# Tuning a minibinder against Pseudomonas OsmE

The target was the osmotically inducible lipoprotein OsmE from Pseudomonas, possibly just one domain of it: MTQQLLAATGLLACLAGCAGMNETYRTFADQPLVAQVHKGMSQQEVQSIAGAPLATQARSADQGTCNDYQLSKAGRQQAYHVSFDVAGRVDHTGFTSCSERESEERARASTGYGGMGGGGY

The starting design was a helical minibinder of 81 residues: SLEDALIRGIREFIEFLREIMAAEGGRGHEFVSENEMRMMRRMLRAAERLEAQMAADPNADPELLSLLRELIRMLREFFAQ

Predicted complex (target, then binder):
Amino acid sequence: MTQQLLAATGLLACLAGCAGMNETYRTFADQPLVAQVHKGMSQQEVQSIAGAPLATQARSADQGTCNDYQLSKAGRQQAYHVSFDVAGRVDHTGFTSCSERESEERARASTGYGGMGGGGY
Amino acid sequence: SLEDALIRGIREFIEFLREIMAAEGGRGHEFVSENEMRMMRRMLRAAERLEAQMAADPNADPELLSLLRELIRMLREFFAQ
């Protein structure tokens, strides 16, 4: 009984924590930037779909660039990014700013010390 | 109630998962950040814990248990990609 209540409360907390991503997707999924921009597209293709970004910045954790966009619908504002690899092809998109994406990439690069570096036994 | 909130939340998240997993060309990963990935892994573990408790409980709500099992199946499938 008590264990079931704790487990149920834990699951509800996780669902509540994820509710924003579901709501964001449902709100903006039909926007051209979200619906039509896919991994592998060139910068030119993305610009023809979404127009000019608010800003473009160099990626530091990986090579390439990242475009910031602002989505607006039904009075709501949402950051969106499109990142490009060194060849100028989309390698990631998502409902975050480029700065937040950089933080994620930097954290992954810090833990991405492959067996070579970590082998300092 | 807690059960009603869980049923509604699970149904909504299953529909979200269906939409992002049905995306052609791997679009599902385009909508999930690393932080959200971690939250979804926590969700899977929490769902598995609850399912184990409810499977042993003869008074468990069958609708909730059925939805919970579907959620677990879909999350496992998502992470197996």

Much of the site lay along the target's N-terminal helical stretch, where Ala8, Leu11, Leu12, Leu15, Cys18, Met21 and Tyr25 offered a largely hydrophobic surface to binder helices 1 and 3. Beyond it, the binder faced the target's loop around His38, its strand around Thr93 and a charged helix carrying Arg108.

All structures and binding outcomes here were computed, and none was measured.

## 1. E30S and L71F

With E30S and L71F together, predicted affinity was higher than for the starting design. In binder helix 2, Glu30 had only grazed target Lys39, Thr93 and Gly94, whereas the smaller Ser30 settled against Thr93. In helix 4, Leu71 had brushed target Leu11, while the larger Phe71 rested on Leu15.

Either closer fit could have helped, and this candidate alone could not separate them. It became the current lead, carrying both mutations forward.

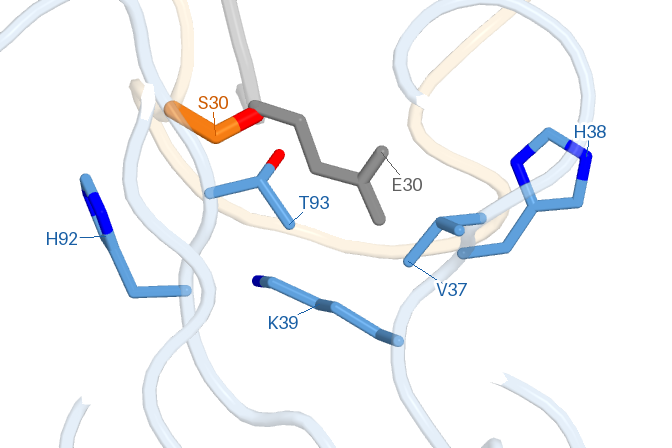
E30S, with the old side chain in gray, the new one in orange, and target Val37, His38, Lys39, His92 and Thr93 in blue. These views use one predicted model apiece and draw its polar contacts as dashes; the text goes by what most predictions agree on, which may be fewer bonds.

## 2. I10T

Predicted affinity was essentially unchanged by I10T. Ile10, in binder helix 1, had made glancing contact with target Leu11 and Leu15, and Thr10 still skimmed Leu15. A smaller, more polar residue probably cost little because there was little packing to lose. The current lead kept Ile10.

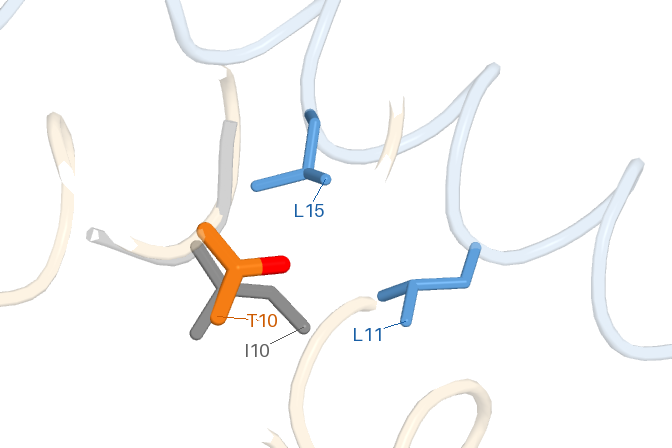
I10T beside target Leu11 and Leu15.

## 3. E34I and L50I

The candidate combining E34I and L50I, both in binder helix 3, was predicted to bind worse. Glu34 had lain against target Glu104, with a backbone hydrogen bond to it. Ile34 instead met target Glu105 and Arg108, placing a greasy side chain among charges.

Ile50 kept leucine's contacts with target Ala7 and Ala8 and added Leu11, but binder Leu2, Ala47 and Gln53 lost target Leu12, Leu11 and Gln3, respectively. The polarity mismatch or the disturbed packing could have been responsible. Neither mutation was kept.

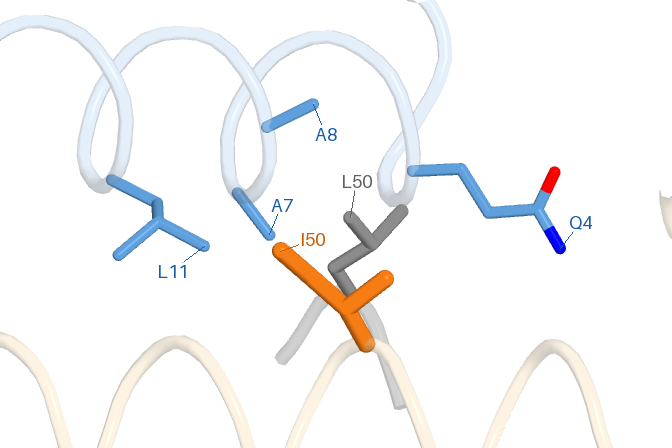
L50I with target Gln4, Ala7, Ala8 and Leu11.

## 4. F16H and E36L

Predicted affinity fell sharply with F16H and E36L. In binder helix 1, Phe16 had spanned target Met21, Asn22 and Tyr25, and His16 no longer reached Tyr25. In helix 3, Leu36 added target Cys18 to the Met21 contact that glutamate had made.

Elsewhere, binder Met40 lost target Met21, while binder Ile20 gained target Asn22, and binder Gly28 and Ser30 formed backbone hydrogen bonds with target Thr93. Lost aromatic packing was a plausible cause, though the pairing left that uncertain. The current lead stood.

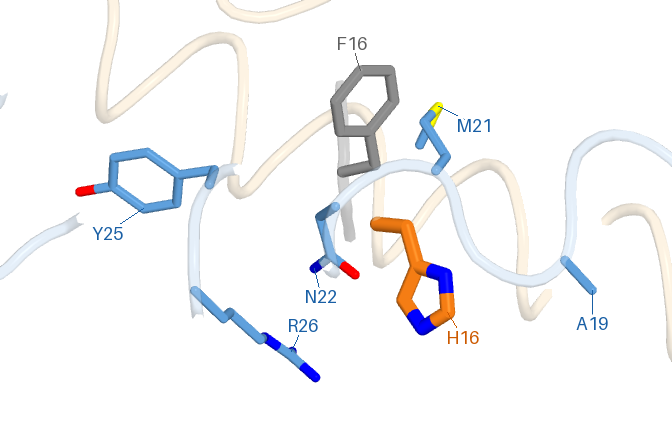
F16H among target Ala19, Met21, Asn22, Tyr25 and Arg26.

## 5. S30E and A46L

The modelled interaction got weaker with S30E and A46L. Restoring binder Glu30 exchanged serine's fit against target Thr93 for marginal contacts. In binder helix 3, Leu46 reached target Gly10 as well as the Leu11 that alanine had touched.

The surrounding packing shifted too: binder Met43 gained target Leu11 as binder Ala47 lost it, and binder Phe13 lost target Cys18. Extra bulk at either mutated position may have unsettled the fit, and both mutations were dropped.

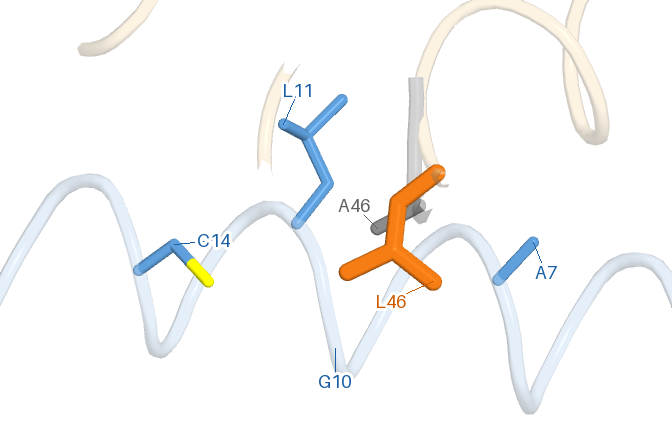
A46L facing target Ala7, Gly10, Leu11 and Cys14.

## 6. F31N

F31N was predicted to bind more weakly. Phe31, in binder helix 2, had nestled against target Tyr25, Val34 and Phe95. Asn31 gave up that packing and hydrogen-bonded to target Tyr80 and Thr93. The new bonds apparently could not repay the loss of a ring among hydrophobic neighbours, so Phe31 stayed.

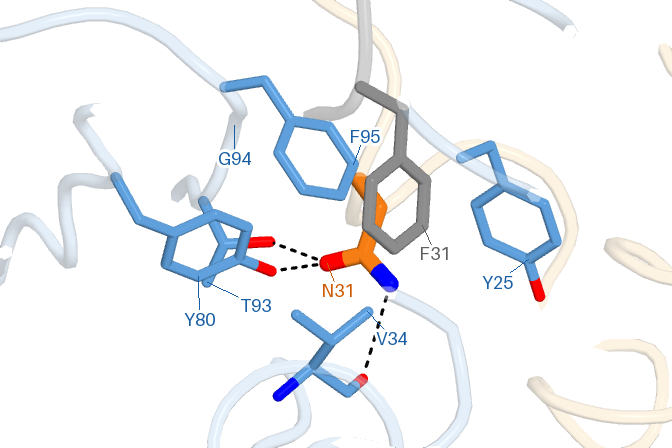
F31N with target Tyr25, Val34, Tyr80, Thr93, Gly94 and Phe95.

## 7. F71L

The reversion F71L left predicted affinity about level. Binder Phe71 had rested on target Leu15, while Leu71 only brushed Leu11, so that packing seemed to matter little. This pointed to E30S as the main source of the gain in candidate 1. The current lead retained Phe71.

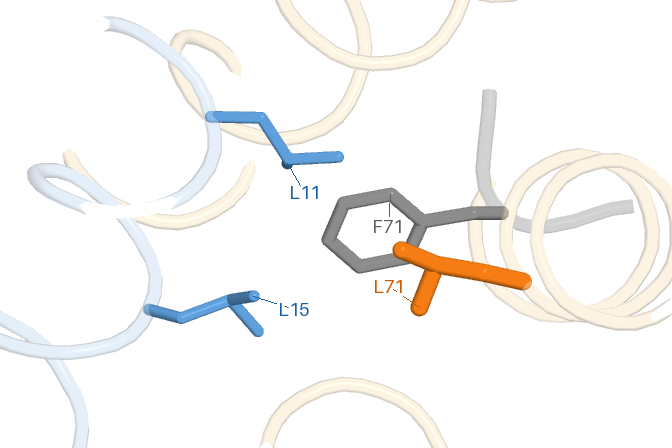
F71L near target Leu11 and Leu15.

## 8. D57R

With D57R, the design was predicted to bind about as well as before. Asp57, in a binder loop, had scarcely reached target Gln4, whereas Arg57 lay against it and formed a hydrogen bond. Polar contacts at an interface's edge compete with water, which may explain the lack of benefit. The mutation was not adopted.

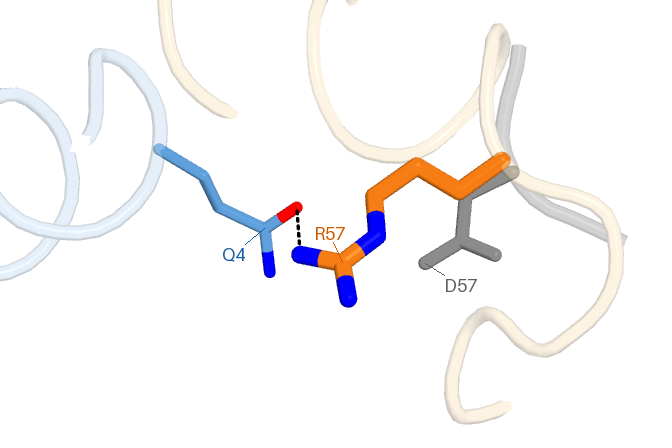
D57R next to target Gln4.

## 9. E24H

Predicted affinity rose with E24H. Glu24, in binder helix 1, had no consistent target contact, and His24 only lightly touched target Val37, His38 and Thr93, which hardly explained the result.

The effect may have been indirect. Binder Ser30 gained backbone hydrogen bonds with target His92 and Thr93, as did binder Glu12 with target Asn22, although binder Phe13 lost target Met21. This candidate became the current lead, adding E24H to E30S and L71F.

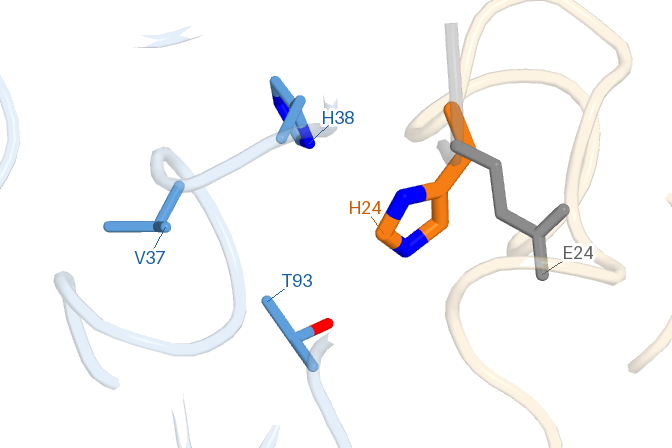
E24H alongside target Val37, His38 and Thr93.

## 10. F31Y

F31Y made the modelled interaction much weaker. In the current lead, binder Phe31 sat against target Tyr25, Tyr80, Thr93, Gly94 and Phe95. Tyr31 hydrogen-bonded to target Thr93 and the Val37 backbone but lost Tyr25, Gly94 and Phe95. Binder Val32 also lost its backbone hydrogen bond to target His92.

A buried hydroxyl needs both room and a partner, and satisfying it probably pulled the ring out of place. The mutation was discarded.

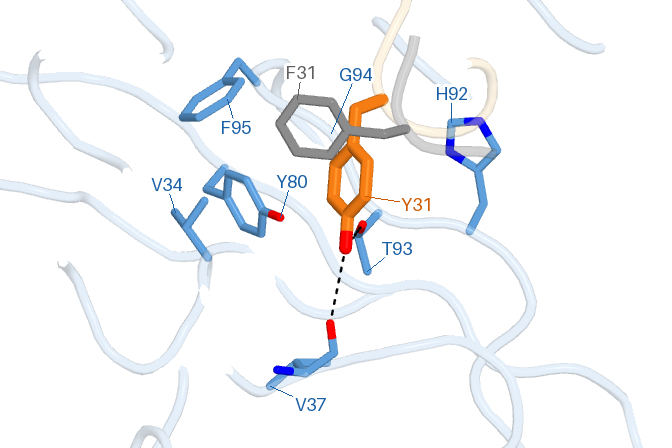
F31Y amid target Val34, Val37, Tyr80, His92, Thr93, Gly94 and Phe95.

## 11. F31Y and M43I

Pairing F31Y with M43I gave far lower predicted affinity than the current lead. Binder Tyr31 left phenylalanine's packing partners, lying against target Val34 and bonding to the Val34 and Val37 backbones. Binder Ser30 lost its backbone bond to target His92.

In binder helix 3, Ile43 preserved methionine's contacts with target Cys14, Leu15 and Cys18. Given candidate 10, tyrosine was the likelier cause, while the effect of M43I alone remained unknown. Neither was carried forward.

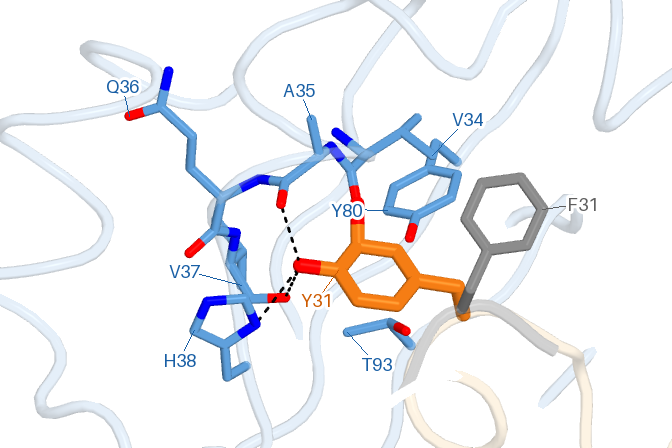
F31Y, with the old binder laid onto the new pose, near target Val34, Val37, His38, Tyr80 and Thr93.

## 12. L6M and A46G

The candidate with L6M and A46G was predicted to bind far worse. Leu6, in binder helix 1, had covered target Ala8, Leu11 and Leu12, but Met6 held only Ala8. Binder Gly46 lost alanine's contact with target Leu11 and merely grazed Ala7. Binder Leu2 and Ala5 also came away from target Ala8 and Leu12, respectively.

Both mutations thinned the hydrophobic packing, and glycine may also have destabilized helix 3. Their shares could not be separated, and both were dropped.

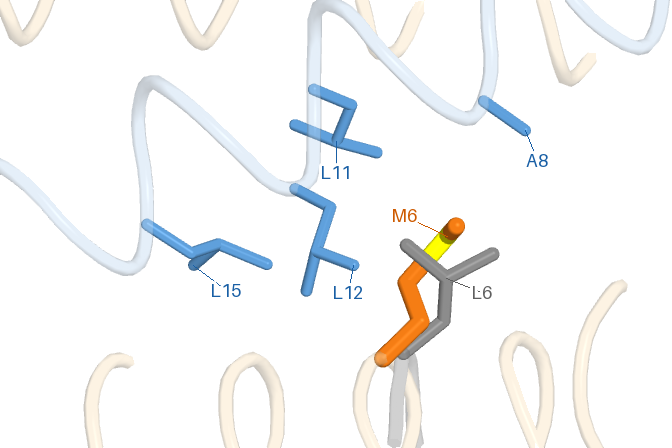
L6M opposite target Ala8, Leu11, Leu12 and Leu15.

## 13. F16H

On its own, F16H lowered predicted affinity steeply. Binder Phe16 had contacted target Met21, Asn22 and Tyr25, but the mutant could not be placed reliably, so its contacts offered no explanation. The outcome did suggest that F16H was enough to account for candidate 4. The current lead was unchanged.

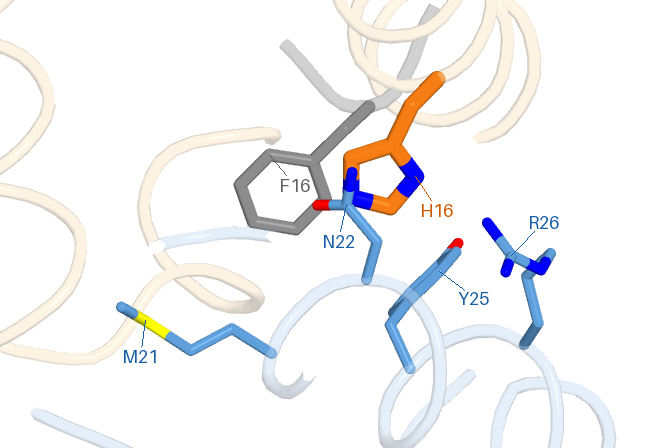
F16H with target Met21, Asn22, Tyr25 and Arg26.

## 14. F16I

F16I was predicted to bind much more weakly. Binder Ile16 kept target Asn22 and Tyr25 and reached Arg26, but lost Met21. New contacts elsewhere, including binder Phe13 with target Met21, did not compensate.

Taken with histidine, this suggested that the position needed phenylalanine's combination of size, flatness and hydrophobicity. Phe16 was retained.

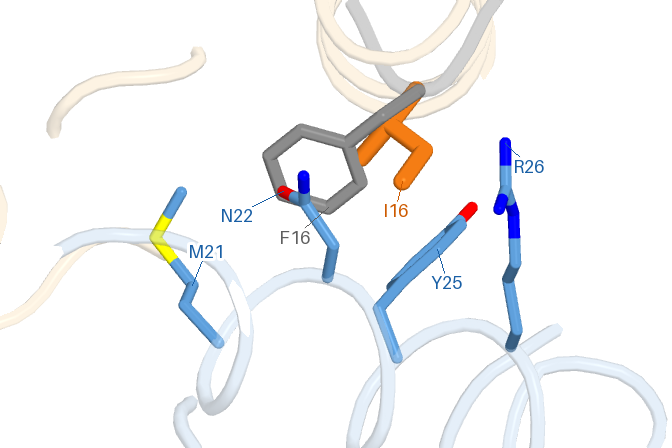
F16I beside target Met21, Asn22, Tyr25 and Arg26.

## 15. E34D

With E34D, the design was predicted to bind more tightly. In the current lead, binder Glu34 formed a salt bridge with target Arg108. The shorter Asp34 bridged to both Arg101 and Arg108, and lay against target Glu104 with a backbone hydrogen bond.

Better placement of the carboxylate seemingly outweighed its closeness to the like-charged Glu104, as well as that of binder Arg27 to target Lys39. E34D joined the current lead.

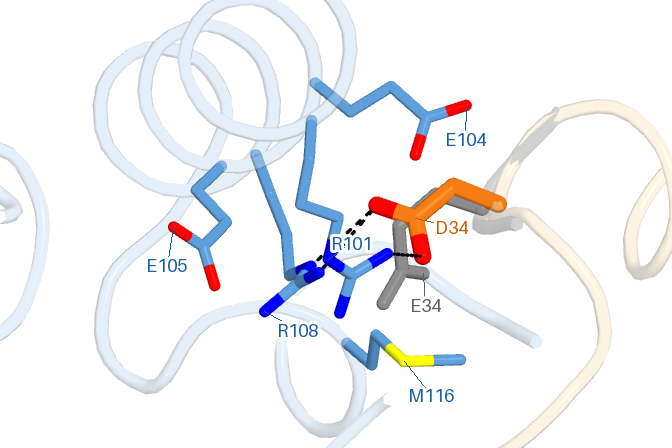
E34D among target Arg101, Glu104, Glu105, Arg108 and Met116.

## 16. S30E

Predicted affinity fell a long way with S30E alone. Binder Ser30 had touched target Lys39 and made backbone hydrogen bonds with His92 and Thr93, while Glu30 kept only the His92 bond. Next door, binder Phe31 lost target Gly94, and binder Val32 lost its bond to target His92.

The longer, charged side chain probably kept this segment from seating against the target strand, in line with candidates 1 and 5. Ser30 stayed.

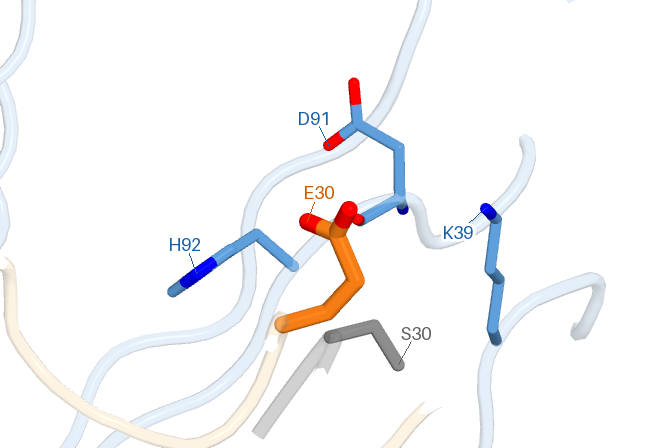
S30E near target Lys39, Asp91 and His92.

## The resulting design

The best design overall was candidate 15, which carried E24H, E30S, E34D and L71F and was predicted to bind far better than the start.

Its sequence was: SLEDALIRGIREFIEFLREIMAAHGGRGHSFVSDNEMRMMRRMLRAAERLEAQMAADPNADPELLSLLREFIRMLREFFAQ

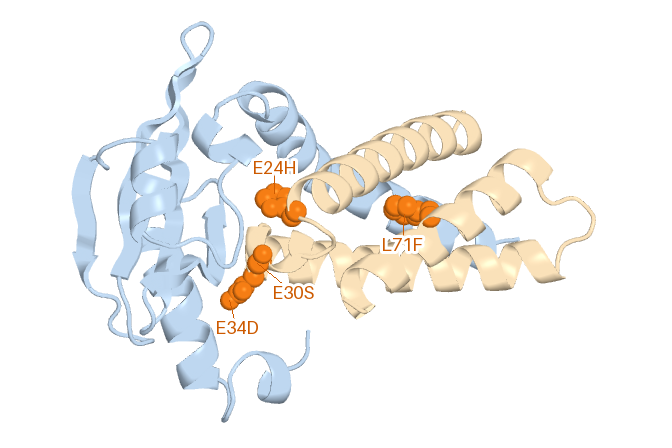
The whole final complex, with the target in pale blue, the binder in pale orange and the side chains that differ from the start as orange spheres.

## What OsmE wants from a binder

The predictions favored hydrophobic cover along the target's N-terminal helical stretch, supplied by binder Leu2, Leu6, Phe13, Met43, Ala46 and Leu50. They also favored phenylalanine at binder position 16, against target Met21 and Tyr25, and at position 31, among target Tyr25, Tyr80 and Phe95.

On the more polar side, they preferred a small serine at binder position 30 beside the target strand, and aspartate at 34 near target Arg101 and Arg108. Histidine beat glutamate at binder position 24, perhaps indirectly. Binder positions 10, 57 and 71 tolerated the alternatives tried.

The predictions argued against glutamate at binder position 30, histidine or isoleucine at 16, and asparagine or tyrosine at 31, where new hydrogen bonds came at the expense of ring packing. Changes at binder positions 6, 46 and 50 also warranted caution, though they were only tested alongside other mutations.